The target was a DUF4939 domain-containing protein from Cyprinoidei.

Target sequence: MARPASFSGEAALCSGFLLQCSLYLEMQPHLFVTDRAKVSFIISLLSGRALQWAEALWTAQSPQIHSLEGFVKHFREVFGQSTTE

Starting minibinder sequence: SSRRRLSRAGALRALRRGRRAERALERRTAAGDPDIQDLVVEALAAVKILMRRLSALAAAHDSGDDDLVDRSNRLAHISMRQFSDALRRLNS

Predicted structure:
């Protein structure tokens, strides 16, 4: 399965990026065992403003880098498109 | 403790070393070794953050803003320690 393309923070691309990451990780569960590894993989695909945002979490060793669910939720809040619902 | 301020040139030299490490870690991520994959991706994330911070430090030197250089230098050193720790775990 092809590695997901990098993400630099464009809101219109956020959902597609996260879906590609989710599919990639789910197809390779033996390679990505822990949430920390899954979050690290996602961070390795970031560039620009998205990587800059992740740096603060990484430096602080925030609880969010140890939870895939928490990281993705916060990621969507920061980079996702706002919807009426 | 001793002065640990990287010069602009020092930051750029470290950035070049970081790019080589990044490429090697990307190849290892693609190789998919299940015994160490978690450690490889952690090291890859750490080096990408370090590279961005080294770039920011070099840019801070160009700005002439001493406070920005100091803050950027502290962040770069934190990232260097985190990357070194990730490599130590990977190589242990």
């Amino acid at each position: 399965m092809a590695r997901p393309a990098s993400f630099s923070g464009e809101a219109a691309l956020c959902s597609g990026f996260l879906l590609q990451c989710s599919l990639y990780l789910e197809m390779q569960p033996h390679l990505f065992v822990t949430d920390r590894a899954k979050v690290s993989f996602i961070i390795s695909l970031l560039s620009g403003r998205a990587l800059q945002w992740a740096e603060a979490l990484w430096t602080a060793q925030s609880p969010q880098i140890h939870s895939l669910e928490g990281f993705v939720k916060h990621f969507r809040e920061v980079f996702g498109q706002s919807t009426t619902e | 403790s001793s002065r640990r301020r990287l010069s602009r040139a020092g930051a750029l030299r470290a950035l070049r070393r970081g790019r080589r490490a990044e490429r090697a870690l990307e190849r290892r991520t693609a190789a998919g070794d299940p015994d160490i994959q978690d450690l490889v991706v952690e090291a890859l994330a750490a080096v990408k953050i370090l590279m961005r911070r080294l770039s920011a430090l070099a840019a801070a030197h160009d700005s002439g803003d001493d406070d920005l250089v100091d803050r950027s230098n502290r962040l770069a050193h934190i990232s260097m320690r985190q990357f070194s720790d990730a490599l130590r775990r990977l190589n242990s």

All structures and outcomes described here were computed, and none was measured experimentally.

## Variant 1

Histidine in place of binder Ala45 and glutamate in place of Ala46 ranked far worse than the starting design, which remained the template. Both alanines, in the binder's second helix, had rested against target Trp58, with Ala45 also meeting Ser40 and Ile43. No reliable pose emerged, suggesting little room there for larger, polar side chains.

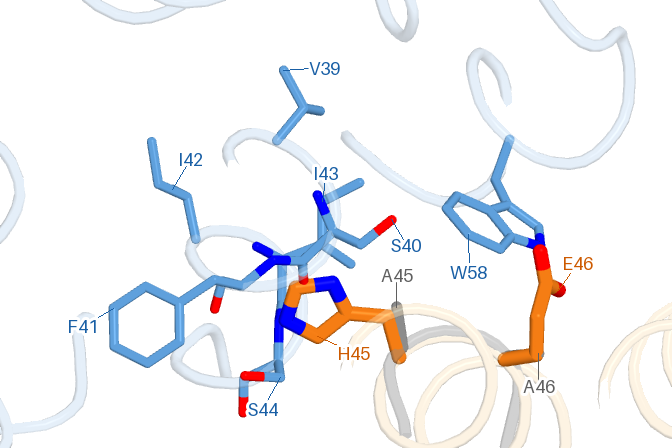
Histidine 45 and glutamate 46 overlaid on the template's pose near target Ser40, Ile43 and Trp58, with old side chains gray, new ones orange and target residues blue. Here and below, any dashes link polar atoms that lie close in one sampled model; only those that persist from model to model count as bonds in the text.

## Variant 2

Glutamine in place of Asp38, with histidine in place of Arg89, was predicted to be damaging. Gln38 kept the hydrogen bond to target Thr34 and the packing on Ala37, while His89 removed a positive charge from beside target Arg36. Neither change obviously accounted for the loss.

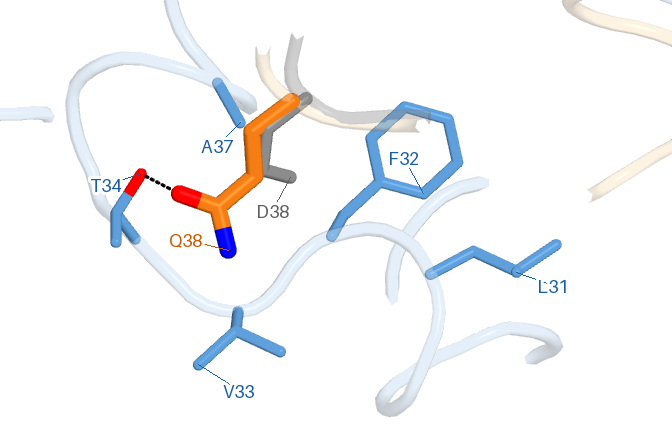
Glutamine in place of Asp38, beside target Thr34 and Ala37.

## Variant 3

Aspartate in place of Pro34 and glycine in place of Gln37 gave a large predicted loss. Both original residues had packed on Leu31 in a target loop. Asp34 met target His30 instead, and Gly37 only grazed the leucine. Uncovering this nonpolar side chain may have been costly, as may placing flexible glycine in the second helix.

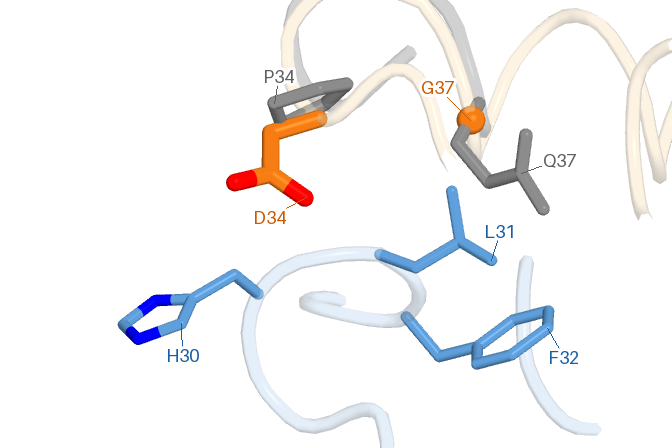
Aspartate 34 and glycine 37, near target His30, Leu31 and Phe32.

## Variant 4

With methionine in place of Pro34 and arginine in place of Gln82, the design ranked far worse. The loop proline had covered target Leu31, and Gln82, in the third helix, had hydrogen-bonded to the backbone of target Trp58 and Thr59. The variant could not be placed with confidence, leaving each mutation's share unknown.

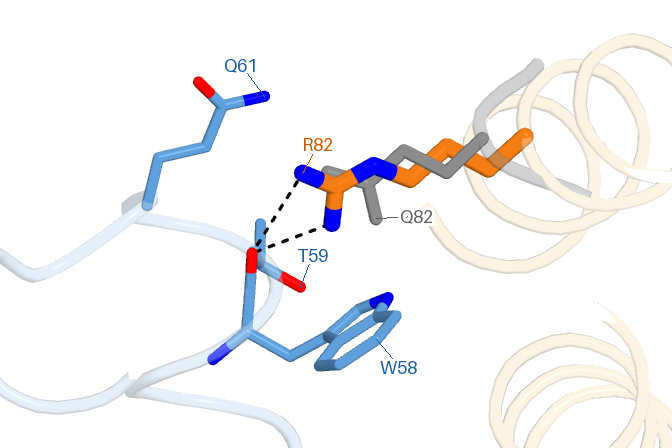
Arginine in place of Gln82, near target Trp58, Thr59 and Gln61.

## Variant 5

Histidine in place of Arg53 and alanine in place of Arg74 ranked worse. His53 still touched target Glu55 and hydrogen-bonded to Thr59, but lost the salt bridge to the former and the packing on the latter. Position 74 made no lasting contact in either form. The imidazole ring may have fitted poorly, although an indirect effect of Ala74 could not be excluded.

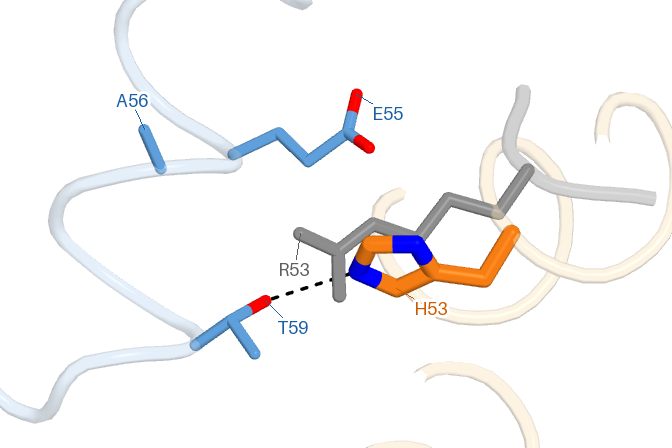
Histidine in place of Arg53, beside target Glu55 and Thr59.

## Variant 6

A large predicted loss followed from histidine in place of Arg52 and tryptophan in place of Arg53. Both arginines had formed salt bridges with target Glu55, and Arg52 had also lain against Leu51 and Gln52. No dependable pose was found. The bulky indole at position 53 was one possible cause.

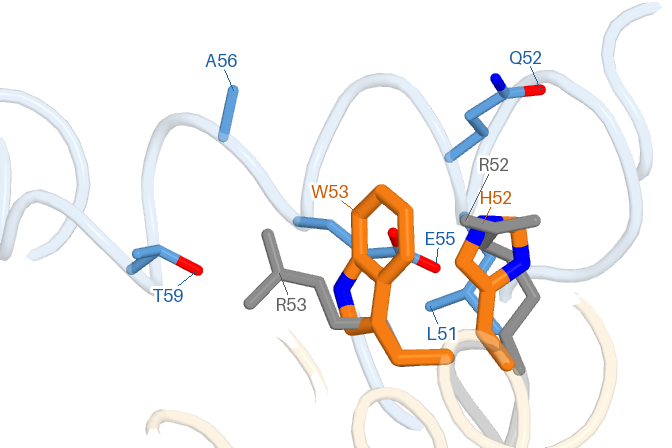
Histidine 52 and tryptophan 53 overlaid on the template's pose, near target Leu51, Gln52, Glu55 and Thr59.

## Variant 7

Tyrosine in place of Arg53, combined with histidine in place of Arg89, was predicted to be severely damaging. Tyr53 retained contact with target Glu55 and the hydrogen bond to Thr59, without the salt bridge, while binder Arg52 lost touch with target Gln52. A ring at position 53 may have disturbed its neighbour. However, His89, again without steady contacts, had also appeared in the unfavorable second variant.

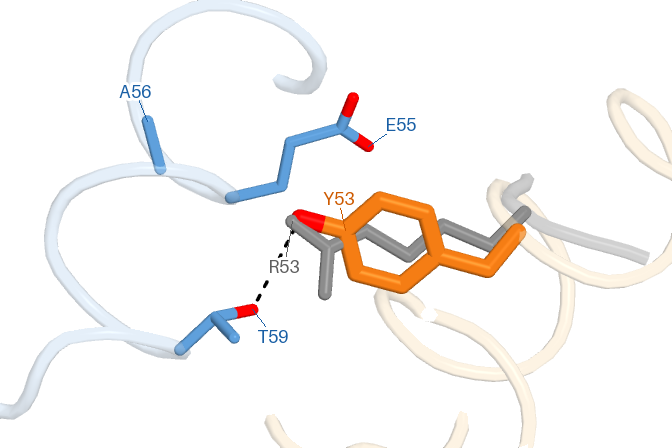
Tyrosine in place of Arg53, beside target Glu55 and Thr59.

## Variant 8

Asparagine in place of Glu42 and glutamate in place of Arg52 ranked far worse. Glu42 had paired with target Arg36, and Arg52 with target Glu55. The mutations neutralized one partner and reversed the charge of the other, plausibly explaining why no confident complex was obtained.

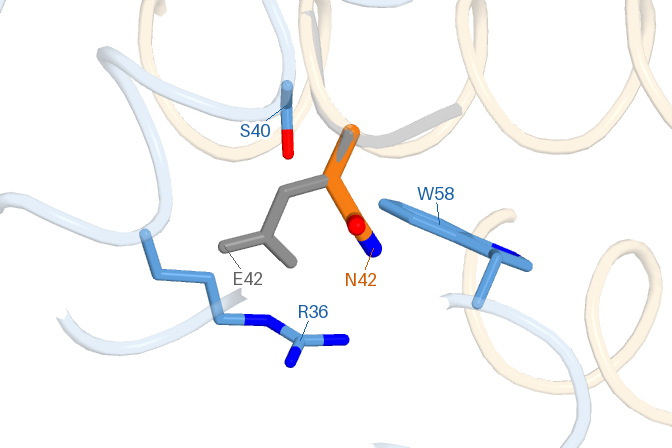
Asparagine in place of Glu42, overlaid on the template's pose near target Arg36, Ser40 and Trp58.

## Variant 9

Tyrosine in place of Asp38 and glutamine in place of Ala45 produced a predicted loss. The binder adopted another pose, in which neither residue held a steady contact. Asp38's hydrogen bond to target Thr34 and Ala45's fit against Ser40, Ile43 and Trp58 were gone, perhaps because the original arrangement could not accommodate the larger side chains.

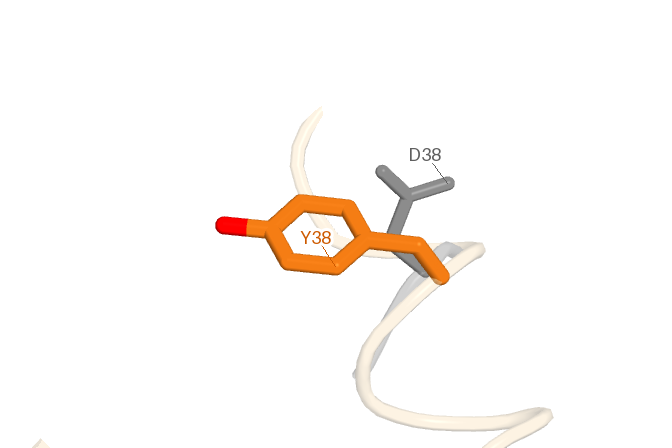
Tyrosine in place of Asp38, with the template superimposed on the variant's pose.

## Variant 10

The design ranked far worse with glutamate in place of Asp33 and lysine in place of Glu42. The pose shifted, leaving both without stable contacts. Asp33 had merely brushed target Leu31, so the likelier cause was Lys42, which turned the attraction to target Arg36 into a potential repulsion.

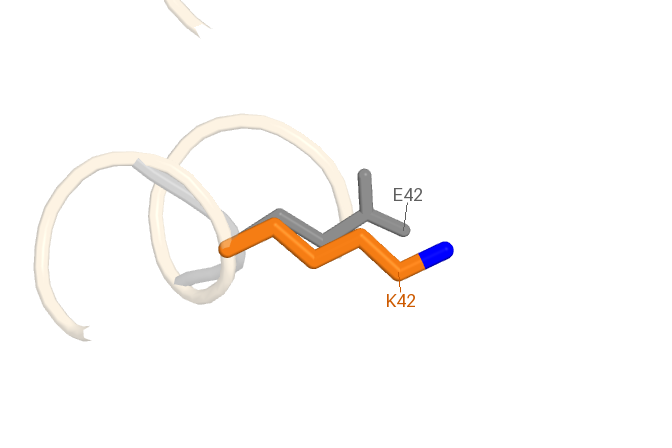
Lysine in place of Glu42, with the template superimposed on the variant's pose.

## Variant 11

Arginine in place of Asp38 and valine in place of Glu42 were together predicted to be highly damaging. The two acids had engaged target Thr34 and Arg36, respectively, and no trustworthy pose remained without them. This again suggested that the surface around Arg36 suited negative charge. The starting design was still the template.

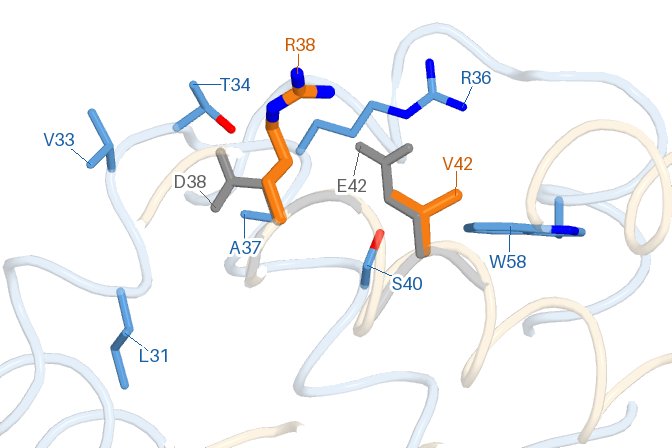
Arginine 38 and valine 42, near target Thr34, Arg36 and Ala37.

## Variant 12

Arginine in place of Ser2 and histidine in place of Arg52 ranked better, and both entered the template. His52 preserved the packing on target Leu51, Gln52 and Glu55, exchanging the salt bridge to Glu55 for a hydrogen bond. Position 2 made no steady contact before or after. The contacts did not clearly explain the gain, but the salt bridge appeared dispensable, casting more suspicion on Trp53 in variant 6.

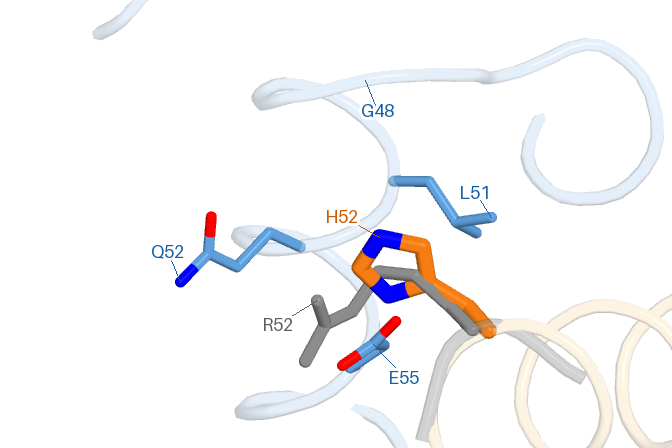
Histidine in place of Arg52, beside target Leu51, Gln52 and Glu55.

## Variant 13

Leucine in place of Glu26 and glutamine in place of Arg53 brought a predicted gain and were carried forward. Position 26, in the first helix, still only skimmed target Arg3. Gln53 hydrogen-bonded to target Glu55, giving up the salt bridge and the bond to Thr59. Elsewhere, binder Asp38 reached target Val33, Val41 traded target Ser40 for Phe32, and Gln82 gained a hydrogen bond to target Trp58. The binder may have settled more comfortably, though neither mutation was tested alone.

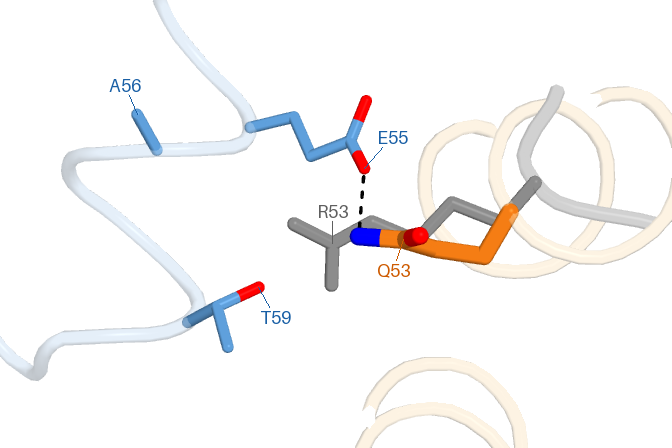
Glutamine in place of Arg53, near target Glu55 and Thr59.

## Variant 14

Isoleucine in place of Val41 and phenylalanine in place of Leu44 ranked far worse, and were dropped. Ile41 added target Ser40 and Phe41 to its contacts with Phe32 and Ala37, while Phe44 stayed on target Ser44. However, binder Ala45 lost target Ile43, and Lys48 lost its hydrogen bond to the backbone of target Ser44. The extra bulk may have propped the helix away from the surface.

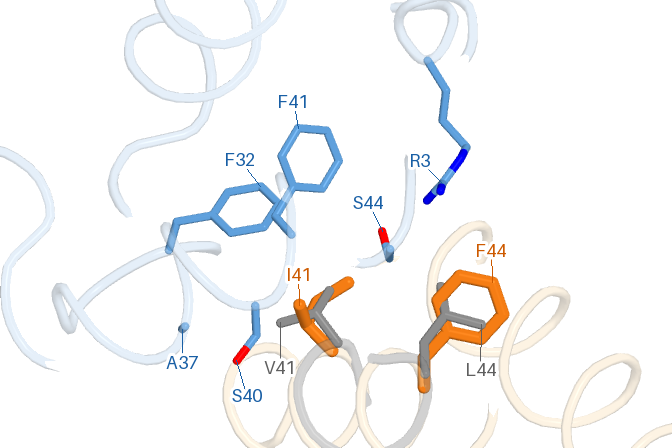
Isoleucine 41 and phenylalanine 44, near target Phe32, Ala37, Phe41 and Ser44.

## Variant 15

Tryptophan in place of Leu26 and glycine in place of Gln53 were predicted to be advantageous, and this variant became the template. Where leucine had scarcely reached target Arg3, the indole packed on Arg3, Phe41, Ser44 and Leu45. Gly53 hardly touched target Glu55, while binder Lys48 gained target Leu51 and Ile49 gained target Ala54. Broader nonpolar packing plausibly outweighed the hydrogen bonds lost by binder residues 48, 52, 53 and 82, although the two mutations' contributions were not separated.

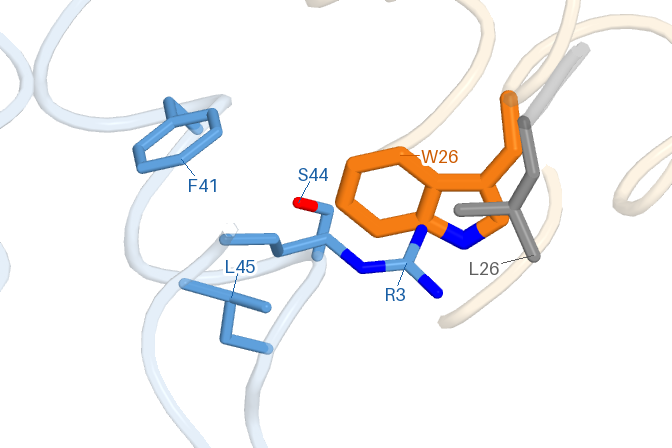
Tryptophan in place of Leu26, beside target Arg3, Phe41, Ser44 and Leu45.

## Variant 16

Leucines in place of Pro34 and Gln37 led to a predicted loss and were not retained. Both still packed on target Leu31, and Leu37 and Asp38 reached target Phe32. Yet Asp38 lost its hydrogen bond to target Thr34, and Leu44 left target Ser44. The proline's rigidity may have helped position the start of the second helix.

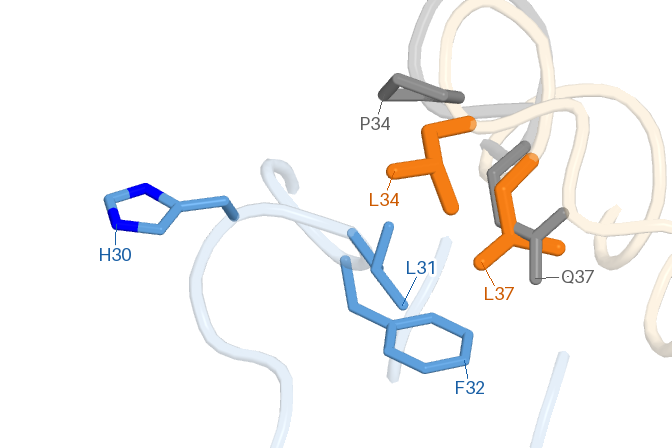
Leucines in place of Pro34 and Gln37, near target His30, Leu31 and Phe32.

## Variant 17

Methionine in place of Leu44, with arginine in place of Gln82, ranked far worse. Met44 remained on target Ser44, and Arg82 kept the backbone hydrogen bonds to target Trp58 and Thr59 while adding Gln61. Binder Glu22 gained a salt bridge with target Arg3, but Trp26 lost target Ser44 and Leu45, and Asp38 lost its bond to the target Val33 backbone. Disturbed tryptophan packing was a possible cause, though Arg82 had also accompanied the loss in variant 4.

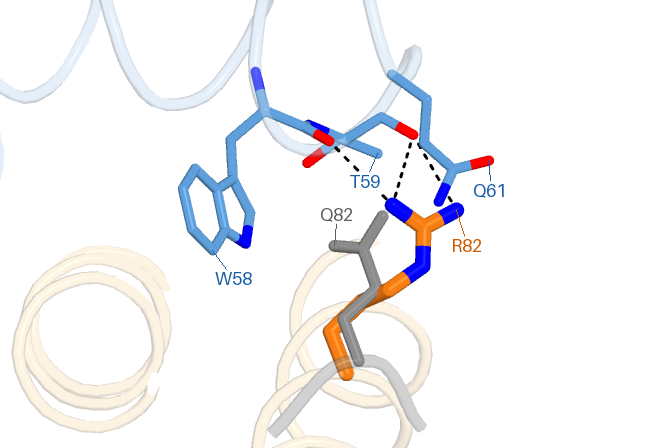
Arginine in place of Gln82, beside target Trp58, Thr59 and Gln61.

## What the predictions favored

Variant 15 was the best design overall. Carrying Arg2, Trp26, His52 and Gly53, it ranked far better than the starting design and had a confidently predicted interface.

Final sequence: SRRRRLSRAGALRALRRGRRAERALWRRTAAGDPDIQDLVVEALAAVKILMHGLSALAAAHDSGDDDLVDRSNRLAHISMRQFSDALRRLNS

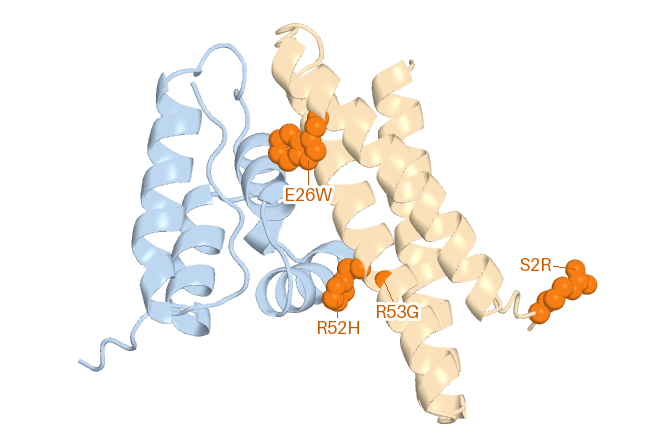
The final complex, with the target pale blue, the binder pale orange and side chains differing from the start as orange spheres.

The predictions favored a close-fitting second helix: Val41 against target Phe32 and Ala37, Leu44 against target Ser44, small alanines at 45 and 46 against target Trp58, and Ile49 beside them. A large aromatic at 26 covered target Phe41 and Leu45, while Pro34 and Gln37 covered target Leu31. The preferred polar partners were Asp38 for target Thr34, Glu42 for target Arg36, and Gln82 for the backbone of target Trp58 and Thr59. Target Glu55 needed no salt bridge, since histidine at 52 and glutamine or glycine at 53 featured in improved designs.

Because mutations came in pairs, these preferences remained inferences. The predictions argued against added bulk at 41 or 44–46, rings at 53, replacing Pro34, removing the acids at 38 and 42, and arginine at 82. New contacts were a poor bargain when they came at the expense of the existing fit.